Substitutions in a minibinder against a PaaI family thioesterase

The target, a PaaI family thioesterase from Alloalcanivorax: MGQFDRIAEMMTPPFLRLLGVETVSIESGRVVSRLPVREALHQQNGYVHAGAVGTLADHTAGAAAGTLLDDAHMPLTAEYKVNMLRPALGVALVCEATVLKAGRALTVAESEVFAEDEQGQRKLIAKATVTLAIVPVR

The starting binder, 73 residues long: SKSLSSEEGARELQYWFERQILLDERIVLRELIEQSRRQGDPELVRYFEEDLEEVEKEIEELARKHARQAASS

Predicted starting complex, target first:
């Protein structure tokens, strides 16, 4: 089974399907994802809920870490921190995740989350640092 | 000259970023080791302990490299 086939499967777990997360691109150490905005994702003021932003950032970073792994290992999030920089307003969120450091048992990745408007213009709305534990598949 | 150049400033920032990543990795590995012990999984304990030893060495080496660079500036 190809390495990126596993990553594509990672991008479709039930919770990500519930949110509606889409894969844009998968490259070694870098994944881009997209989340079309709908009312169910809103918080009480009409912004995309911080939980959806965080899930997008965390999951995309895990996929980026996964692109560097063989099938004997999988990434599991140990921790992440999200800095909310701007209100999440737009027709979609786009997340770009890149591996910063690939160690043996830990990988550190960074996610940048952008809000895209109706004209296709993007603003950085959140940035996350994600630490993935690289564990043997049992 | 002892004046701080833009290259010296860039090296200090790089050192700071690399150090923060390593310090965070150390903290996370310690927590994963404890969790693996509580779960009774000695294979995972050894797995994370080996990486912790490597991270500790990386912290020491980064500090030695930085000290050499500071002494020569």
């Amino acid at each position: 089974m190809g390495q990126f086939d596993r990553i594509a499967e990672m991008m479709t777990p039930p919770f990500l399907r519930l949110l509606g997360v889409e894969t844009v691109s998968i490259e070694s150490g870098r994944v881009v994802s997209r989340l079309p905005v709908r009312e169910a994702l809103h918080q009480q003021n009409g912004y995309v809920h911080a939980g959806a932003v965080g899930t997008l950032a965390d999951h995309t970073a895990g996929a980026a870490a996964g692109t560097l792994l063989d099938d004997a290992h999988m990434p599991l999030t140990a921790e992440y921190k999200v800095n909310m920089l701007r209100p999440a307003l737009g027709v979609a969120l786009v997340c770009e995740a890149t591996v910063l450091k690939a160690g043996r048992a830990l990988t550190v990745a960074e996610s940048e989350v952008f809000a895209e408007d109706e004209q296709g213009q993007r603003k950085l709305i959140a940035k996350a640092t994600v630490t993935l534990a690289i564990v043997p598949v049992r | 000259s002892k004046s701080l150049s833009s290259e010296e400033g860039a090296r200090e920032l790089q050192y700071w970023f690399e150090r923060q990543i390593l310090l965070d990795e150390r903290i996370v590995l310690r927590e994963l080791i404890e969790q693996s012990r509580r779960q009774g999984d000695p294979e995972l304990v050894r797995y994370f302990e080996e990486d912790l030893e490597e991270v500790e060495k990386e912290i020491e080496e980064l500090a030695r490299k930085h000290a050499r660079q500071a002494a020569s500036s």

The site spans several target strands and the loop from Gly103 to Ala105. The binder's first helix lays Glu25, Val28 and Leu29 against a largely hydrophobic patch around the target's Leu106, flanked by Glu79 and Lys101. Its second helix reaches the loop and the target's Ile134 and Pro136.

Every structure and every effect on binding here is a computational prediction, not a measurement. All substitutions are in the binder, and residues numbered 78 or higher belong to the target. Each candidate is built from and compared with the current lead, initially the starting binder.

1. Q: Suppose we make p.Tyr47Asn/p.Asp51Glu. Is it worth it? A: Not for binding; no change is expected. Tyr47 hydrogen-bonds to the backbone of the target's Arg104 and Ile134 and packs against Ala105, Ile134 and Pro136, whereas Asn47 only grazes Ala105. Asp51 rests on Ala105, but the longer Glu51 also reaches Gly103 and Leu106 and hydrogen-bonds to the Arg104 backbone. Gains and losses plausibly cancel, and the starting binder stays.

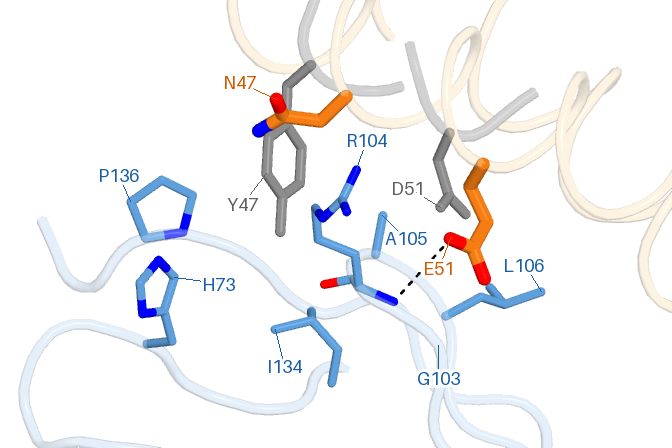
Close-up of p.Tyr47Asn/p.Asp51Glu near the target's Arg104, Ala105 and Ile134, with old side chains gray, new ones orange and target residues blue. The close-ups each come from a single predicted structure, whose polar contacts are dashed; only those that persist from model to model count as bonds in the text.

2. Q: Gain, loss or no change from p.Val28His/p.Leu44Thr/p.Glu50Tyr? A: A large predicted loss. The candidate has no reliable docked position, so we can reason only from the old contacts. Val28 packs against the target's Glu79, Leu106 and Thr131, where a polar ring may fit poorly. Tyr50 cannot keep Glu50's salt bridge to Arg104, while Leu44 has little contact to lose. The blame cannot be divided.

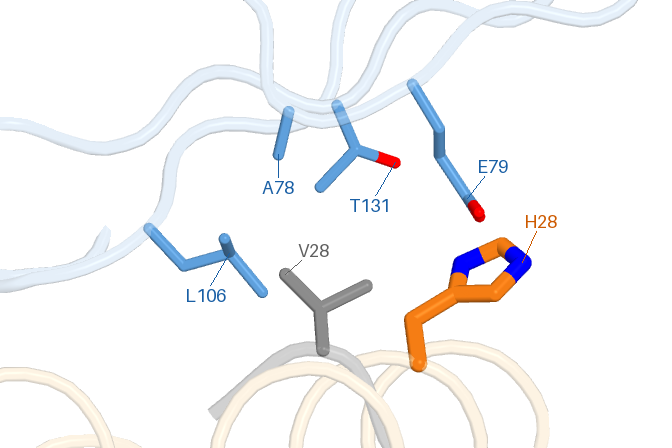
Close-up of p.Val28His with the target's Glu79, Leu106 and Thr131.

3. Q: Is p.Ala10Ile/p.Gln20Arg/p.Ile21Thr worth synthesizing for tighter binding? A: No, it is predicted to bind far worse, and its placement becomes uncertain. Ala10 and Gln20 have no steady target contact, and Ile21 only brushes the target's Lys101 and Val108. Threonine is more polar and less suited to a helix, but such sparse contacts do not explain so large a drop.

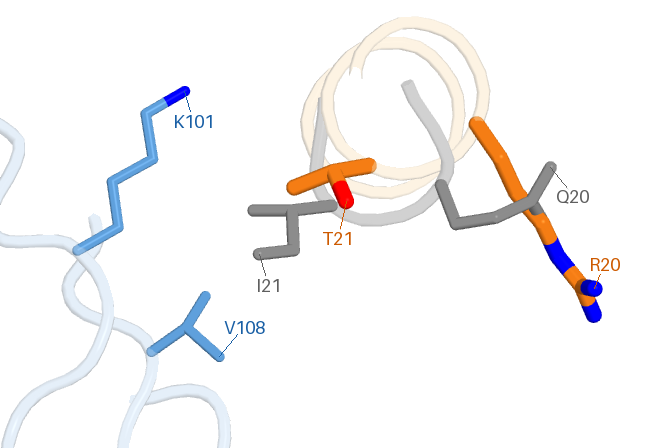
Close-up of p.Gln20Arg/p.Ile21Thr with the target's Lys101 and Val108.

4. Q: Is p.Leu29Phe/p.Asp41Ile a better binder, a worse one or equivalent? A: A much worse one by prediction, with no dependable binding mode. Leu29 packs against the target's Leu106, and a rigid ring may crowd that spot. Isoleucine also removes the salt bridge from Asp41, in the binder's loop, to the target's Arg138. Either could be responsible.

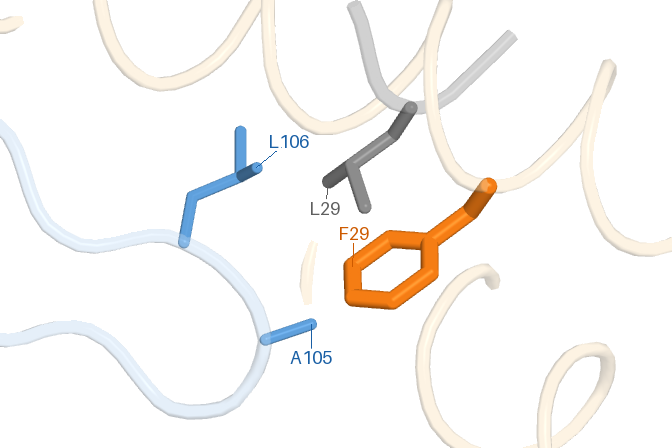
Close-up of p.Leu29Phe with the target's Ala105 and Leu106.

5. Q: Would p.Glu25Met/p.Tyr47Asn/p.Asp51Glu be worth making? A: Probably, yes; a gain in binding is predicted. Candidate 1 shows that the changes at 47 and 51 are neutral together, so the credit goes to Met25, at least in their company. Like Glu25, it packs against the target's Lys101, Leu106 and Val108, but it gives up the salt bridge to Lys101. This patch seems to prefer a flexible hydrophobic chain to a charge that must shed water. The binder's Ile21 also gains packing against Leu100. All three substitutions enter the current lead.

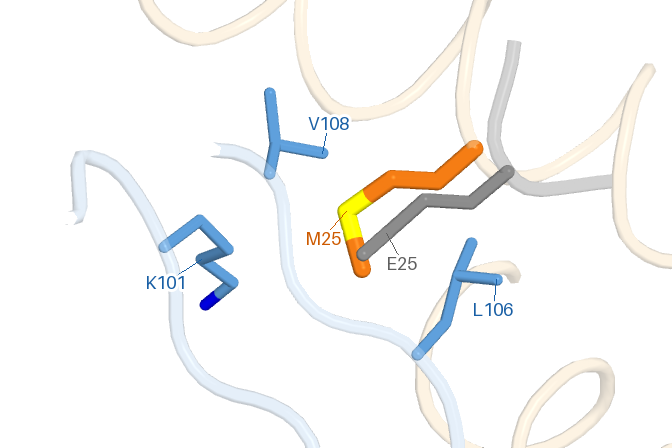
Close-up of p.Glu25Met with the target's Lys101, Leu106 and Val108.

6. Q: Does p.Phe48Tyr/p.Glu50Pro/p.Glu51Leu bring a gain, a loss or no change? A: A steep predicted loss, with no trustworthy arrangement of the complex. Leucine cannot reproduce Glu51's hydrogen bond to the backbone of the target's Arg104. Tyr48 adds a hydroxyl where Phe48 meets the nonpolar Ala105 and Ala133. Pro50 removes a salt bridge to Arg104 and may kink the second helix.

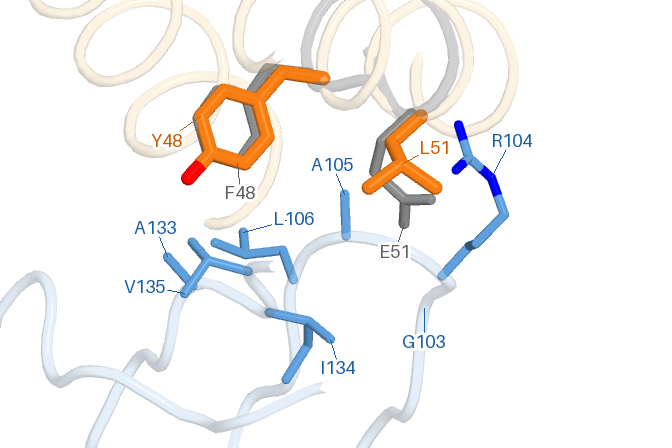
Close-up of p.Phe48Tyr/p.Glu51Leu, laid onto the earlier design's pose, with the target's Arg104, Ala105 and Ala133.

7. Q: If tighter binding is the goal, should we synthesize p.Leu44Ile/p.Phe48Leu/p.Glu58Asp? A: No, binding is expected to be far weaker, and no convincing pose emerges. Each substitution keeps its chemical class but alters shape or reach. Leu44 now packs against the target's Val135, Phe48 covers Ala105 and Ala133, and Glu58 pairs with Lys101. Branched or shorter replacements may fail to meet those partners.

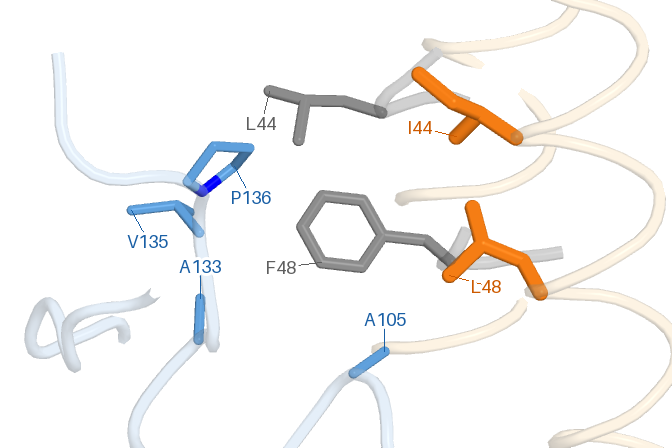
Close-up of p.Leu44Ile/p.Phe48Leu with the target's Ala105, Ala133 and Val135.

8. Q: How does p.Val28Ile/p.Glu58Gln compare: better, worse or equivalent? A: Far worse, as modelled. Ile28 keeps valine's contacts with the target's Glu79, Leu106 and Thr131, while Gln58 turns the salt bridge to Lys101 into a neutral hydrogen bond. Losing that charge may matter, as may extra bulk at 28, but the contacts change too little to account fully for the drop.

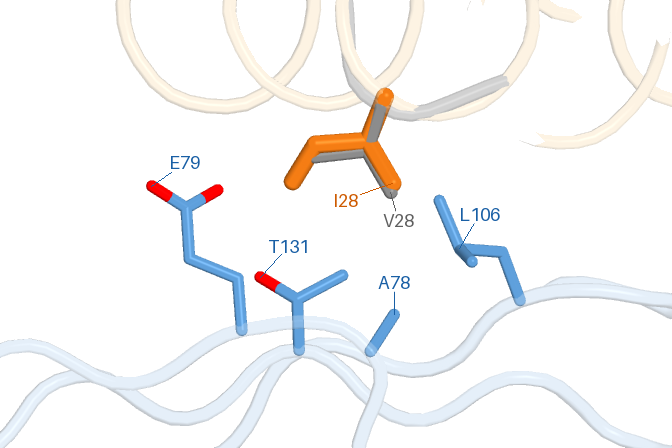
Close-up of p.Val28Ile with the target's Glu79, Leu106 and Thr131.

9. Q: Consider p.Ile21Phe/p.Glu50Ala. Is it worth it? A: Probably not; binding is predicted to fall sharply, and the binder finds no clear seat. Ile21 lies against the target's Leu100, Lys101 and Val108, where a broad ring may not fit. Ala50 abandons the salt bridge to Arg104. The two effects cannot be separated.

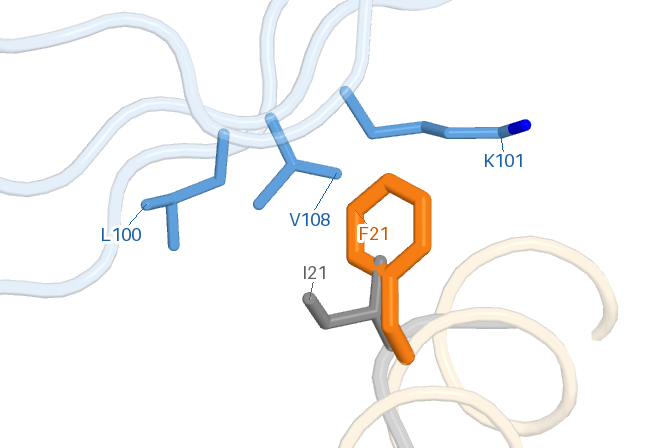
Close-up of p.Ile21Phe, laid onto the earlier design's pose, with the target's Leu100, Lys101 and Val108.

10. Q: Gain, loss or no change with p.Glu43Asp/p.Glu58Tyr? A: A heavy predicted loss, leaving the docking unresolved. Glu43 only skims the target's Pro136, so suspicion falls on Tyr58, which cannot form a salt bridge with Lys101. Aspartate, glutamine and tyrosine at 58 all accompany large drops, suggesting that both charge and reach matter, though none is tested alone.

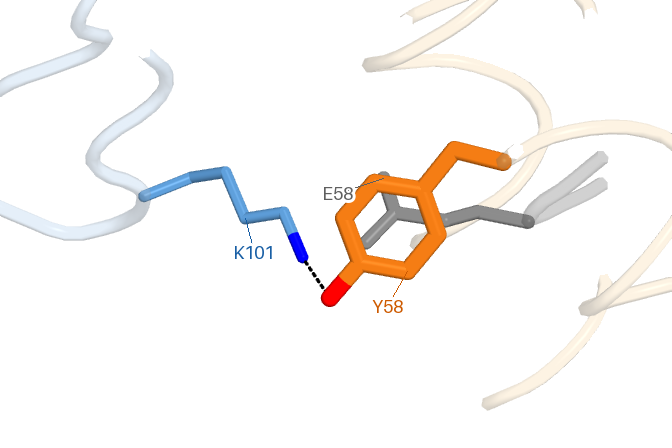
Close-up of p.Glu58Tyr with the target's Lys101.

11. Q: Does p.Ile21Thr/p.Asn47Tyr merit synthesis as a tighter binder? A: No, it is predicted to bind worse. Tyr47 recovers its hydrogen bonds to the backbone of the target's Arg104 and Ile134. Thr21, however, loses Leu100 and Val108 and only grazes Lys101, while the binder's Leu32 and Leu44 slip off Ala78 and Val135. The lost hydrophobic packing seems to outweigh what tyrosine restores.

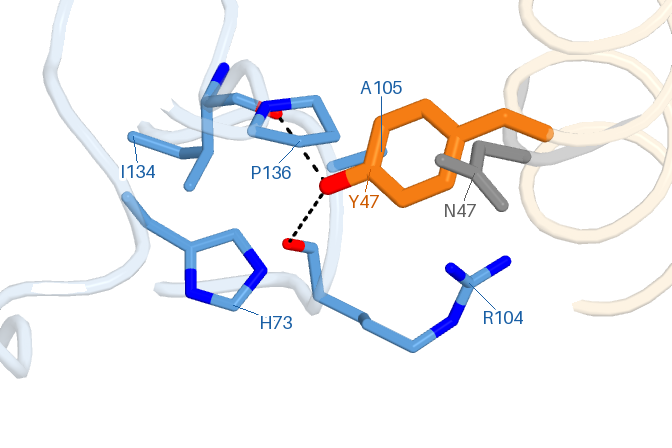
Close-up of p.Asn47Tyr with the target's Arg104, Ile134 and Pro136.

12. Q: Evaluate p.Leu13Arg/p.Leu29Ala: better, worse or equivalent? A: A better binder, by prediction. Neither residue at 13 touches the target steadily, and Ala29 gives up most of leucine's contact with Leu106. Meanwhile the binder's Glu51 gains a hydrogen bond to the Leu106 backbone, and Leu22 packs against Lys101. Less bulk at 29 may let the helices settle, consistent with the poor showing of Phe29, but Arg13 could contribute too. Both join the current lead.

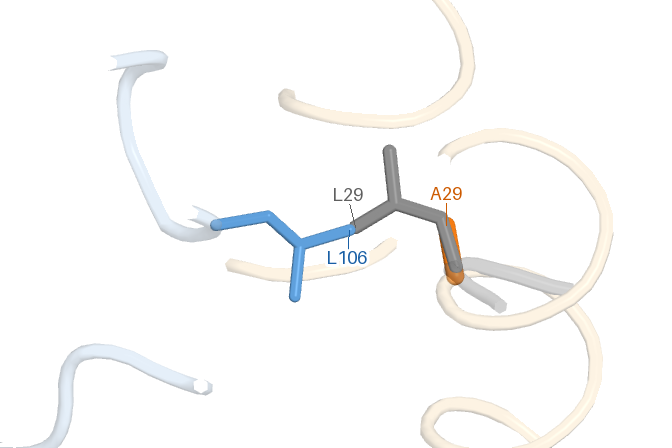
Close-up of p.Leu29Ala with the target's Leu106.

13. Q: What about p.Leu32Gln/p.Leu44Ile; is that worth making? A: Probably not; weaker binding is predicted. Position 32 only brushes the target's Ala78 and Ala133 with either side chain, and glutamine loses a faint touch on Leu106. The clearer change is that Ile44 loses leucine's packing against Val135. As in candidate 7, branching near the backbone may leave it short of its partner.

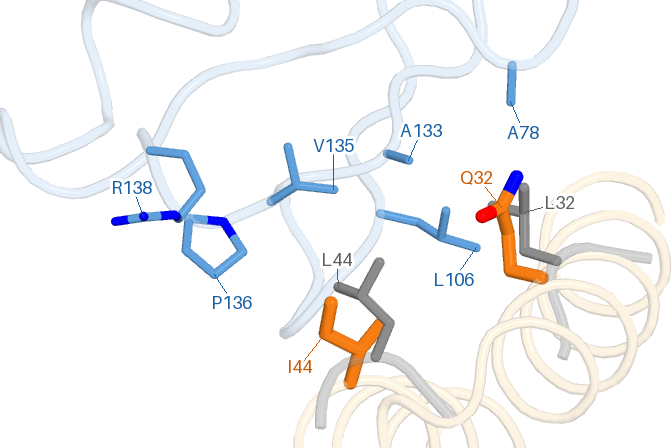
Close-up of p.Leu32Gln/p.Leu44Ile with the target's Ala78, Ala133 and Val135.

14. Q: Should we expect gain, loss or no change from p.Asp24His/p.Met25Gln? A: A large predicted loss. His24 removes a negative charge near the target's Glu79 and hydrogen-bonds to Thr131. Gln25 hydrogen-bonds to Lys101 and the Leu106 backbone, but methionine's packing against Lys101, Leu106 and Val108 disappears. The binder's Ile21, Leu22 and Val28 lose contacts too. New hydrogen bonds apparently cannot replace hydrophobic cover here, which agrees with candidate 5.

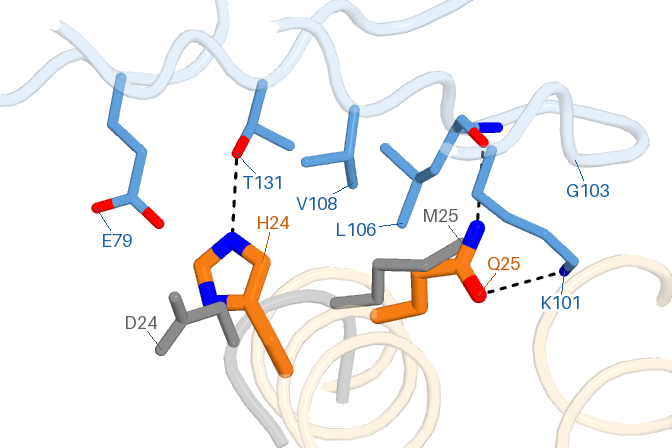
Close-up of p.Asp24His/p.Met25Gln with the target's Glu79, Lys101, Leu106 and Thr131.

15. Q: For tighter binding, is p.Trp16Glu/p.Glu31Arg worth synthesizing? A: Yes, likely; binding is predicted to improve. Glu31 has no steady target contact, but the long, positive Arg31 forms a salt bridge with the target's Glu79 and hydrogen-bonds to the Ala78 backbone. Position 16 stays off the interface. Arg31 is therefore the likelier cause, although it is not tested alone. Both pass into the current lead.

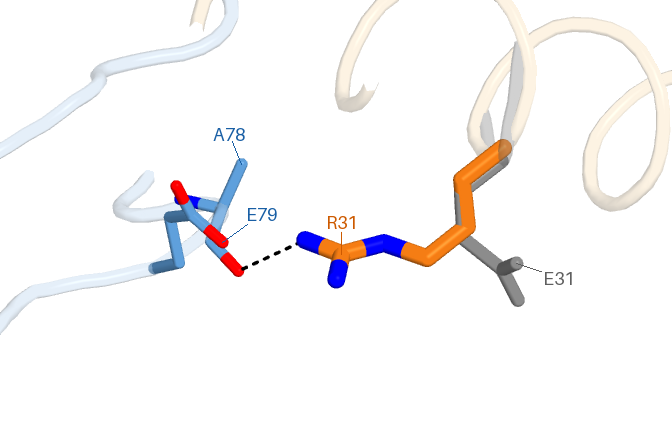
Close-up of p.Glu31Arg with the target's Ala78 and Glu79.

16. Q: Is p.Asp24Ile/p.Gln39Ala/p.Ser72Ala better, worse or equivalent? A: Worse, according to the prediction. None of the original residues holds a steady target contact in the current lead. Ile24 merely brushes the target's Glu79, Thr129 and Thr131, a polar setting that may offer it little, and the alanines make no lasting contact. The contacts do not really explain the decline.

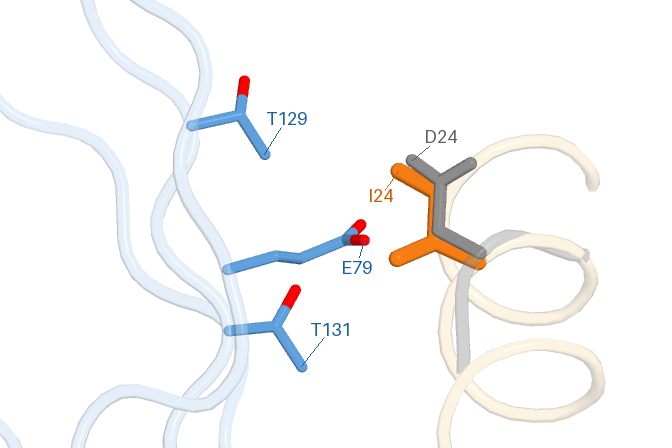
Close-up of p.Asp24Ile with the target's Glu79, Thr129 and Thr131.

17. Q: Is there reason to make p.Arg30Gln/p.Lys57Arg? A: Not for binding; no change is expected. Neither position engages the target steadily before or after, and both remain polar, which probably explains the indifference. The current lead stays.

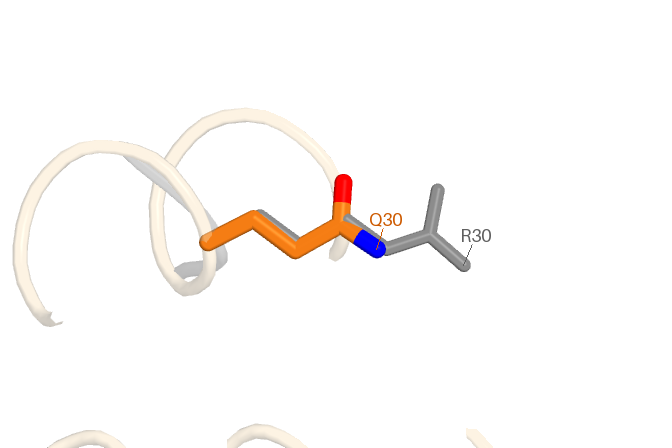
Close-up of p.Arg30Gln, with no target residue near enough to be drawn.

The best design is candidate 15, carrying p.Leu13Arg/p.Trp16Glu/p.Glu25Met/p.Leu29Ala/p.Glu31Arg/p.Tyr47Asn/p.Asp51Glu. Its interface is confidently modelled, and it is predicted to bind far better than the starting binder.

Its sequence: SKSLSSEEGARERQYEFERQILLDMRIVARRLIEQSRRQGDPELVRNFEEELEEVEKEIEELARKHARQAASS

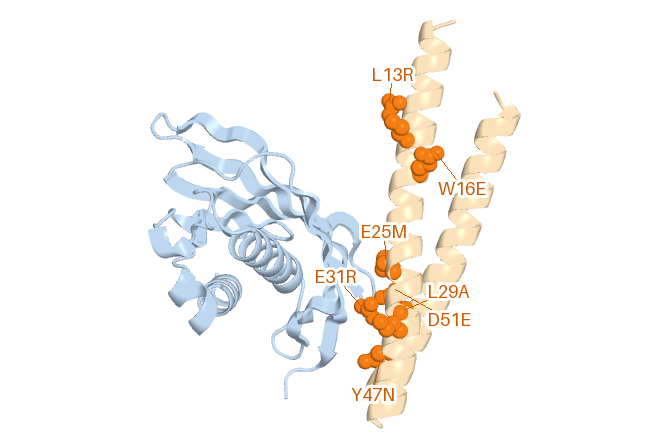
The whole final complex, with the target pale blue, the binder pale orange and side chains that differ from the start as orange spheres.

So what does this target want? The predictions favor a hydrophobic face on the binder's first helix, with Phe17, Ile21, Met25 and Val28 together covering the target's Leu100, Lys101, Leu106, Val108 and Thr131. Methionine at 25 is the best isolated gain, and a small residue appears to suit 29. On the second helix, they favor Leu44 against Val135 and Phe48 over Ala105 and Ala133.

Around that core, they favor long charged side chains: Arg31 for the target's Glu79, Glu58 for Lys101, and Glu51 for the backbone from Arg104 to Leu106. They disfavor polar residues at 21 and 25, added bulk at 21, 28 and 29, isoleucine at 44, proline within the second helix, and a shorter or uncharged residue at 58. Most of these warnings come from combined substitutions, so each remains an inference.